Nanobody replacements against a YlbF family regulator

A tyrosine on one of the target's helices lay within reach of CDR1, CDR2 and the framework of the starting nanobody. That target was a bacterial YlbF family regulator, possibly a single domain of it. All structures and binding outcomes here were predicted by computation, not measured.

Target sequence: MSIREKKEELLNAIKVSKEYMAFEDAKRDLSSYPDQGSFLDEYKQLLLESQLEQLLGGGSNSNLQEKMEVMYEELSKHEVINRYLIAEYQLKNVLTNIYKDLNHIVEYSESDNRFFFS

Starting nanobody (VHH): EVQLLESGGGLVQPGGSLRLSCAASGRTDGVFAMGWFRQAPGKGREFVATIDGPLGITYYGDSVKGRFTISRDNSKNTAYLQMNSLRAEDTAVYYCAASNDPLILRRGPTGYAYWGQGTQVTVSS

Backbone model:
């Protein structure tokens, strides 16, 4: 059985998992509320901008932090947004665990430097 | 159903640093927020920091803002609290807490269903 065939079996198993189906359902439901979808997109954009600003050494912007806190409070009131975020998070955890196992195959231990030094 | 295990506490001089860890085990698919609270002798539990899983949003108590950083590694189900510029008033038992409610990211103990046993942090010269 080739790596290609086993990879396809894994992808198909993911696509029928409860986590994947829940995420697809939540995505579809959110698309029926475009104002809520846009609000979530705006928040995610601000979050990315905040993280990038910190990485570039610009420091914390207190006005941006206050705005994001207010937006998060409002986000948490929308059931459709919350179901989307939960489903996305749970699917990401499934995928992260798979990715972690794949990385473990390549990187056996904390001794990876010994393996790659020769 | 969810067990939380804190580590990293100890004795440190003022101005020093410590890093606390909180590893979650058991049914961790129901863990959405992880946070830290602290309790000094004779006082109630004080909110320190919280982080949600879905977005990575953080909140800090006023007394620690700018000095402490909470982070989380979802692949290890572990939250971290980096404590810098420690002061004597940071001396307390630090408790890890986790929320099983996806709709709640709280700065108070209400909404955190799971609690660790606590780890002692002592800041003394």
């Amino acid at each position: 059985m080739s790596i290609r065939e086993k990879k396809e079996e894994l992808l198909n198993a993911i696509k029928v998992s409860k986590e994947y189906m829940a995420f697809e359902d939540a995505k579809r439901d959110l698309s029926s509320y475009p104002d809520q979808g846009s609000f979530l997109d705006e928040y995610k954009q601000l979050l990315l901008e905040s993280q990038l600003e910190q990485l570039l050494g610009g420091g914390s912007n207190s006005n941006l932090q206050e705005k994001m806190e207010v937006m998060y409070e409002e986000l948490s009131k929308h059931e459709v947004i919350n179901r989307y975020l939960i489903a996305e998070y749970q699917l990401k955890n499934v995928l992260t665990n798979i990715y972690k196992d794949l990385n473990h195959i390549v990187e056996y231990s904390e001794s990876d430097n010994r393996f790659f030094f020769s | 159903e969810v067990q939380l295990l804190e580590s990293g506490g100890g004795l440190v001089q003022p101005g020093g640093s410590l890093r606390l860890s909180c590893a979650a085990s058991g049914r961790t698919d129901g863990v959405f927020a992880m946070g830290w609270f602290r309790q000094a002798p004779g006082k109630g539990r004080e909110f320190v920091a919280t982080i949600d899983g879905p977005l990575g949003i953080t909140y800090y108590g006023d007394s620690v803002k700018g000095r402490f950083t909470i982070s989380r590694d979802n692949s290890k189900n572990t939250a971290y609290l980096q404590m810098n510029s420690l002061r004597a008033e940071d001396t307390a038992v630090y408790y890890c807490a986790a929320s099983n409610d996806p709709l709640i990211l709280r700065r108070g103990p209400t909404g955190y269903a799971y609690w660790g046993q606590g780890t002692q942090v002592t800041v003394s010269s």

Numbering runs sequentially along each chain, with no antibody scheme. The tyrosine was the target's Tyr89, met by the binder's Val31, Phe32, Pro54, Arg72 and Asn74. Nearby, the binder's Leu55 and Ile57 rested against the target's Tyr43 and Tyr72. Each mutant was built on, and compared with, the incumbent, meaning the best design up to that point.

1. M34Y+Y59K was computed to be favorable and became the incumbent. In the binder's CDR2, Tyr59 had leaned against the target's Glu69, whereas Lys59 formed a salt bridge with it. Pairing opposite charges is a plausible source of the gain. Position 34 in CDR1 made no lasting target contact as either residue, though an indirect contribution could not be excluded.

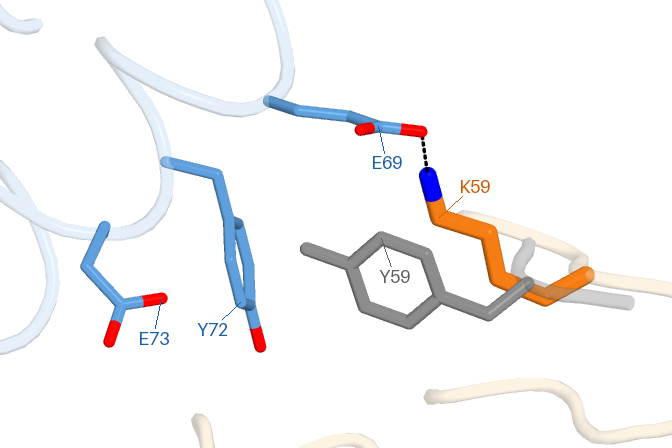
Y59K beside the target's Glu69, Tyr72 and Glu73, with the old side chain gray, the new one orange and target residues blue. Only one of the repeated predictions is pictured each time, with dashes for its possible hydrogen bonds; only those that persist from model to model count as bonds in the text.

2. F32L+P54M was computed to be unfavorable. The binder's Leu32 kept the phenylalanine's contacts with the target's Ile86 and Tyr89, and Met54 in CDR2 reached beyond Tyr89 to Leu85 and Ile86. Touching more residues did not help, perhaps because the binder had given up an aromatic ring and a loop-stiffening proline.

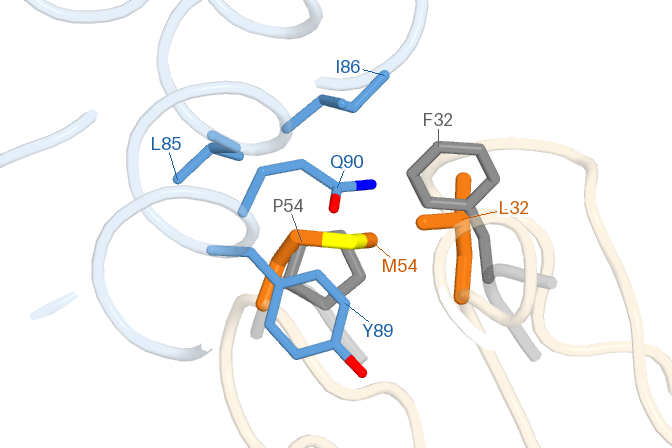
F32L and P54M with the target's Leu85, Ile86, Tyr89 and Gln90.

3. For K59Y+S99D, the computed effect was unfavorable. Restoring the binder's Tyr59 reduced the salt bridge with the target's Glu69 to simple packing, and binder Asn74 lost a hydrogen bond to target Asn93. Position 99 in CDR3 stayed off the interface. The result suggested that the positive charge had been useful, although the replacements were not separated.

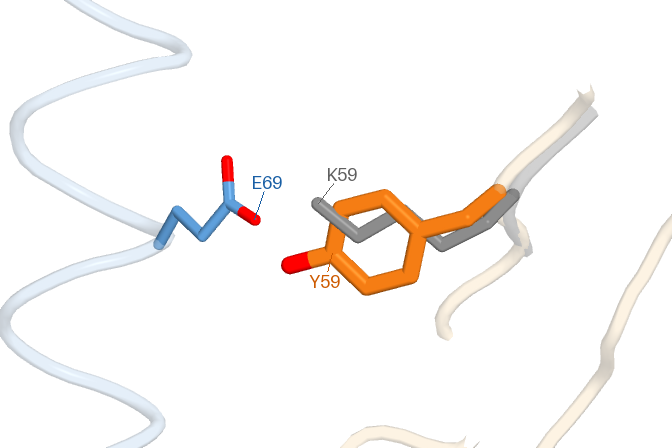
K59Y next to the target's Glu69.

4. D29L+L55R was computed to be about neutral, so the incumbent stayed. In CDR2, the binder's Leu55 had lain against the target's Tyr72 and Leu85. Arg55 kept Tyr72, added packing and a backbone hydrogen bond with Tyr43, and hydrogen-bonded to Asn82. The binder repositioned, and its Ile57 left Tyr43, so gains may have offset losses. Position 29 in CDR1 only grazed the target either way.

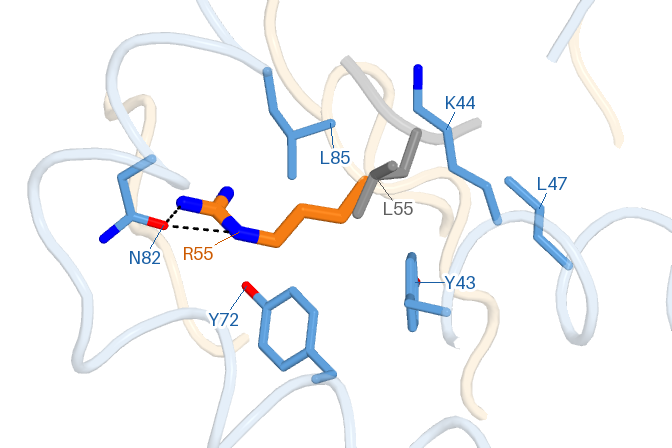
L55R among the target's Tyr43, Lys44, Leu47, Tyr72, Asn82 and Leu85.

5. G53L+S99D was computed to be favorable, and both replacements were carried forward. The binder's Gly53 in CDR2 had hardly reached the target's Tyr89, but Leu53 laid a nonpolar side chain against it. The gain came despite lost framework hydrogen bonds to the target's Tyr89 and Asn93. Asp99 again made no stable contact and had also appeared in a losing mutant, making leucine the likelier contributor.

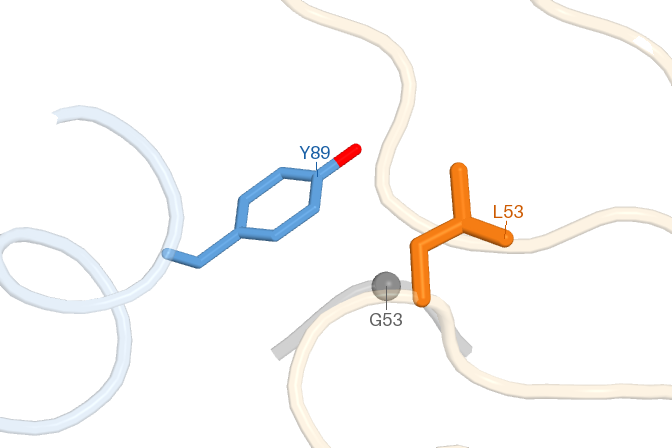
G53L beside the target's Tyr89.

6. The CDR3 pair I104F+L105Y was computed to be strongly unfavorable. The binder's Phe104 lost the isoleucine's faint contact with the target's Tyr72. Tyr105 kept the leucine's contact with Tyr72, reached Ser76 and hydrogen-bonded to Asn82. However, the binder moved, parting its Ile57 from target Leu47 and its Leu103 from target Leu85. The larger rings may have fitted only at the expense of existing hydrophobic packing.

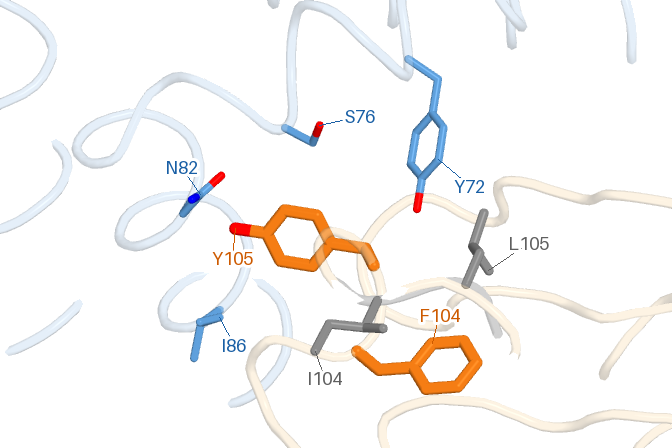
L105Y and I104F with the target's Tyr72, Ser76, Asn82 and Ile86, the old binder laid onto the new pose.

7. With D52Y+P54Y, the outcome was computed to be strongly unfavorable. The binder's Asp52 had brushed the target's Tyr72, while Pro54 sat against Tyr89. The mutant could not be placed reliably on the target, leaving no new contacts to interpret. Two bulky rings in this stretch of CDR2 may simply have been too much.

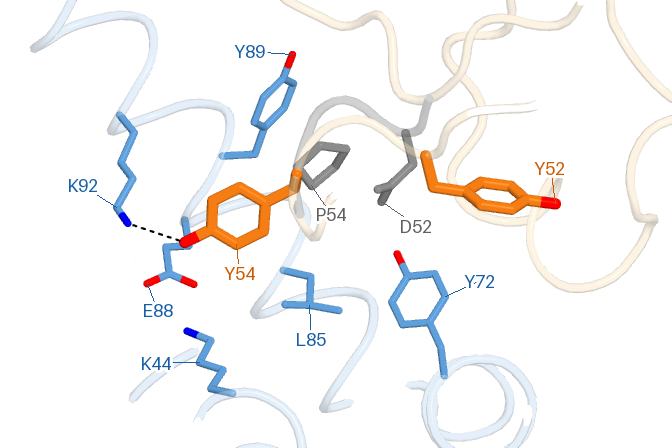
P54Y and D52Y with the target's Lys44, Tyr72, Leu85, Glu88, Tyr89 and Lys92.

8. P54S+L105N was computed to be unfavorable by a wide margin. The binder's Ser54 traded the proline's contact with the target's Tyr89 for a hydrogen bond to the Leu85 backbone. Binder Asn105 left the target's Tyr72 and merely skimmed Glu73. Both replacements put a polar group where a nonpolar one had covered a tyrosine, and the new hydrogen bond apparently did not repay the loss.

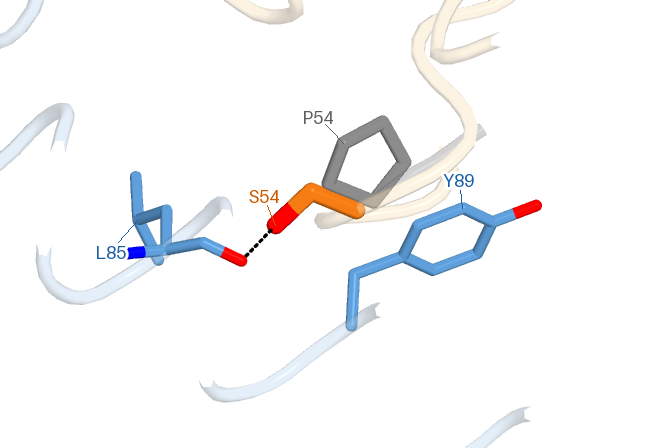
P54S near the target's Leu85 and Tyr89.

9. F32Y+L103Y was computed to be unfavorable. The binder's Tyr32 preserved the contacts with the target's Ile86 and Tyr89 and added a hydrogen bond to Gln90. In CDR3, Tyr103 kept the leucine's contact with target Asn82 but lost Leu85, and neighboring Pro102 came away from target Ile86. These CDR3 losses seemed the more probable cause.

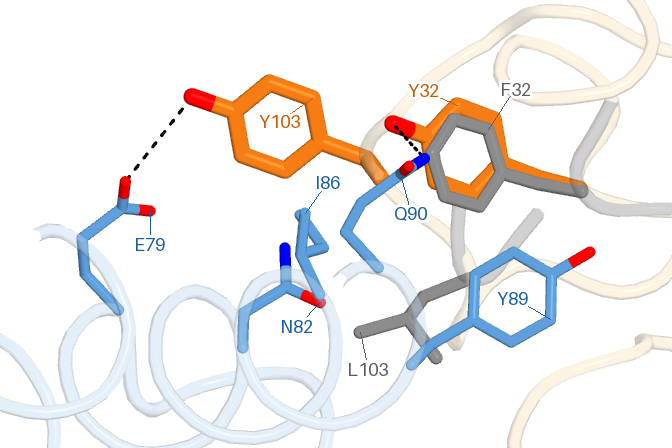
L103Y and F32Y with the target's Glu79, Asn82, Ile86, Tyr89 and Gln90, the old binder laid onto the new pose.

10. The effect of F32Y+I57V was computed to be favorable, giving a new incumbent. The binder's Tyr32 again hydrogen-bonded to the target's Gln90 while keeping its packing, and the backbone of binder Val31 gained a hydrogen bond to target Tyr89. The smaller Val57 retained the isoleucine's contacts with the target's Tyr43, Leu47 and Tyr72. The hydroxyl offered the clearest explanation, though valine may have contributed. This result also pointed to L103Y as the previous mutant's liability.

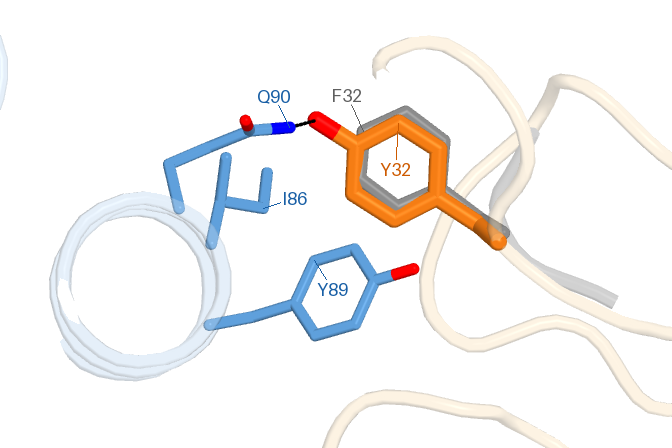
F32Y beside the target's Ile86, Tyr89 and Gln90.

11. Y32F+G56S was computed to be unfavorable. The binder's Phe32 still touched the target's Ile86, Tyr89 and Gln90, but had no hydroxyl to bond with Gln90. The backbones of binder Val31 and Ser75 lost their hydrogen bonds to target Tyr89 and Lys100. In CDR2, Ser56 lacked even the glycine's slight contact with target Gln51. This fitted a role for the hydroxyl, although losing glycine could also have mattered.

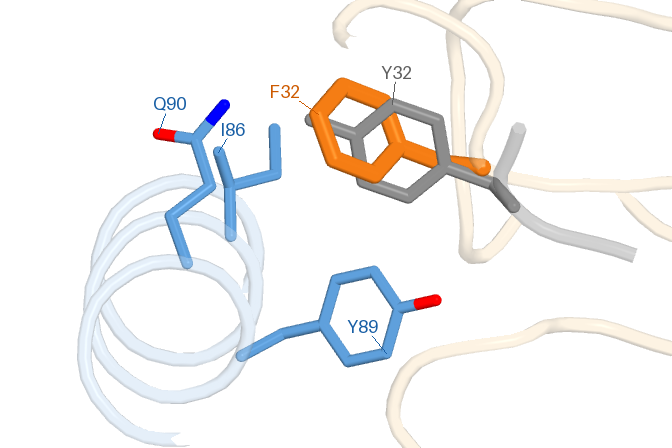
Y32F with the target's Ile86, Tyr89 and Gln90.

12. Y34M+V57P proved strongly unfavorable in the computation. The binder's Pro57 kept only Tyr72 of the valine's target partners, giving up Tyr43 and Leu47. The binder settled differently, and its Leu103 left the target's Asn82 and Leu85. Proline's constrained backbone may have distorted CDR2. Position 34 remained out of contact, so its share was unknown.

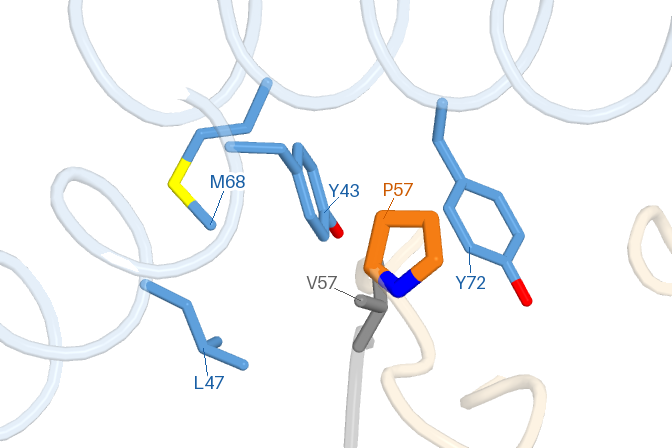
V57P among the target's Tyr43, Leu47, Met68 and Tyr72.

13. For G56F+L103I, the computed result was strongly unfavorable. The binder's Leu103 had nestled against the target's Asn82 and Leu85, but Ile103 only brushed Ser76 and Asn82. Binder Phe56 found no lasting partner, and adjacent Val57 lost target Leu47. Isoleucine branches closer to the backbone than leucine does, so shape may have mattered at 103 as much as hydrophobicity.

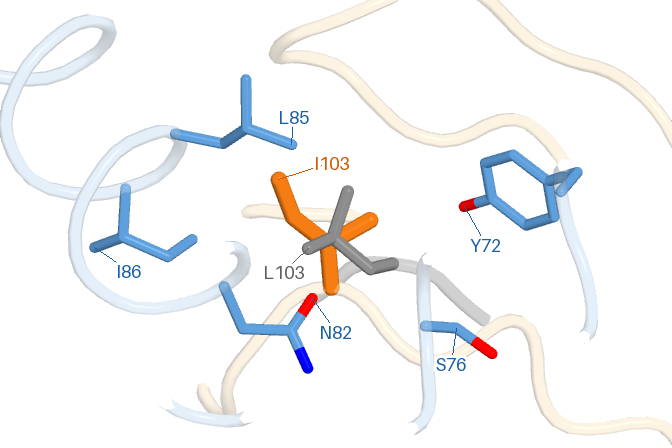
L103I with the target's Tyr72, Ser76, Asn82, Leu85 and Ile86.

14. D29K+Y32L was computed to be unfavorable. The binder's Lys29 kept the aspartate's backbone hydrogen bond to the target's Gln90 and formed a salt bridge with Glu19, but also approached the like-charged Lys18. Binder Leu32 still met the target's Ile86 and Tyr89, without the tyrosine's hydrogen bond to Gln90. The backbone bonds from binder Val31 and Ser75 disappeared too. The new salt bridge apparently could not offset these costs.

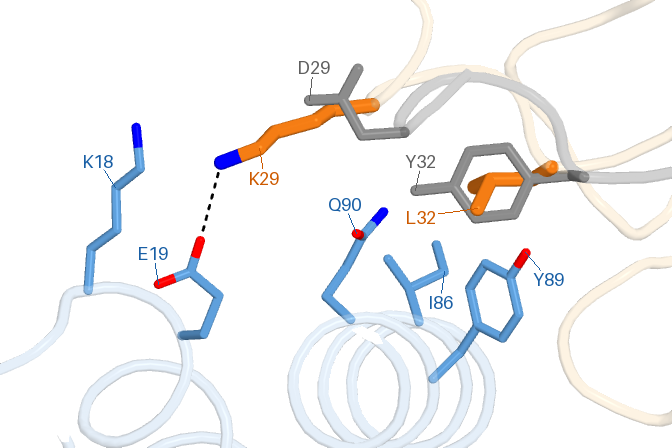
Y32L and D29K with the target's Lys18, Glu19, Ile86, Tyr89 and Gln90.

15. L55P+G56L was computed to be strongly unfavorable. The binder's Leu55 had been lodged against the target's Lys44, Leu47 and Leu85, with Gly56 just reaching Gln51. No dependable arrangement emerged for the mutant, so contacts could not explain the result. Adding proline while removing glycine may have denied CDR2 the backbone shape it needed.

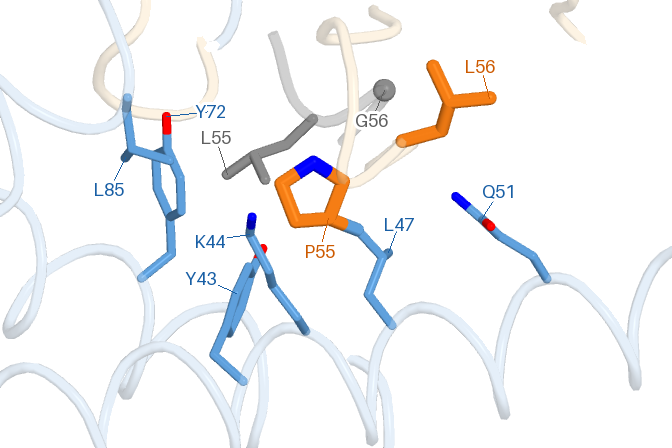
L55P and G56L with the target's Tyr43, Lys44, Leu47, Gln51, Tyr72 and Leu85.

The best design overall was mutant 10, which carried F32Y+M34Y+G53L+I57V+Y59K+S99D. It was computed to be far more favorable than the start, and its interface was predicted with confidence.

Final nanobody: EVQLLESGGGLVQPGGSLRLSCAASGRTDGVYAYGWFRQAPGKGREFVATIDLPLGVTKYGDSVKGRFTISRDNSKNTAYLQMNSLRAEDTAVYYCAADNDPLILRRGPTGYAYWGQGTQVTVSS

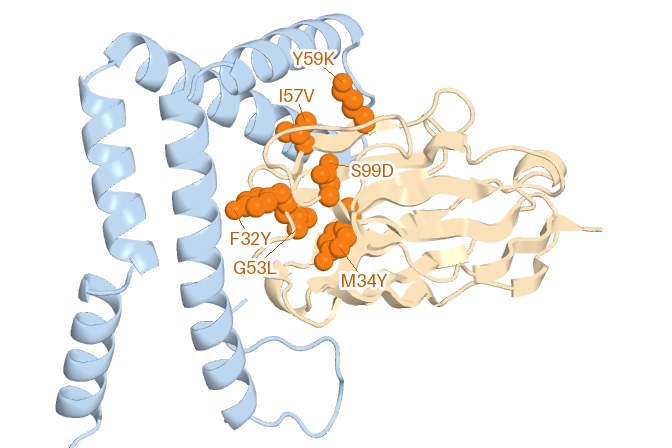
The whole final complex, with the target pale blue, the binder pale orange and side chains that differ from the start as orange spheres.

The predictions favored a binder that covered the target's Tyr89 with Leu53, Pro54 and Tyr32, the last also hydrogen-bonding to the target's Gln90. They favored aliphatic side chains across the rest of the site: binder Leu55 against target Lys44, Leu47 and Leu85, Val57 against Tyr43, Leu47 and Tyr72, Leu103 against Asn82 and Leu85, and Leu105 against Tyr72. Arginine at binder position 55 appeared tolerable. Lysine at 59, near the target's Glu69, seemed preferable to tyrosine, although its salt bridge was not a firm feature of the final interface.

Because replacements came in pairs, each preference remained an inference. With that caution, the predictions argued against replacing the binder's Pro54, Gly56 or Leu103, putting proline at 55 or 57, crowding 52 or 103 to 105 with aromatic rings, and trading existing nonpolar packing for a new hydrogen bond.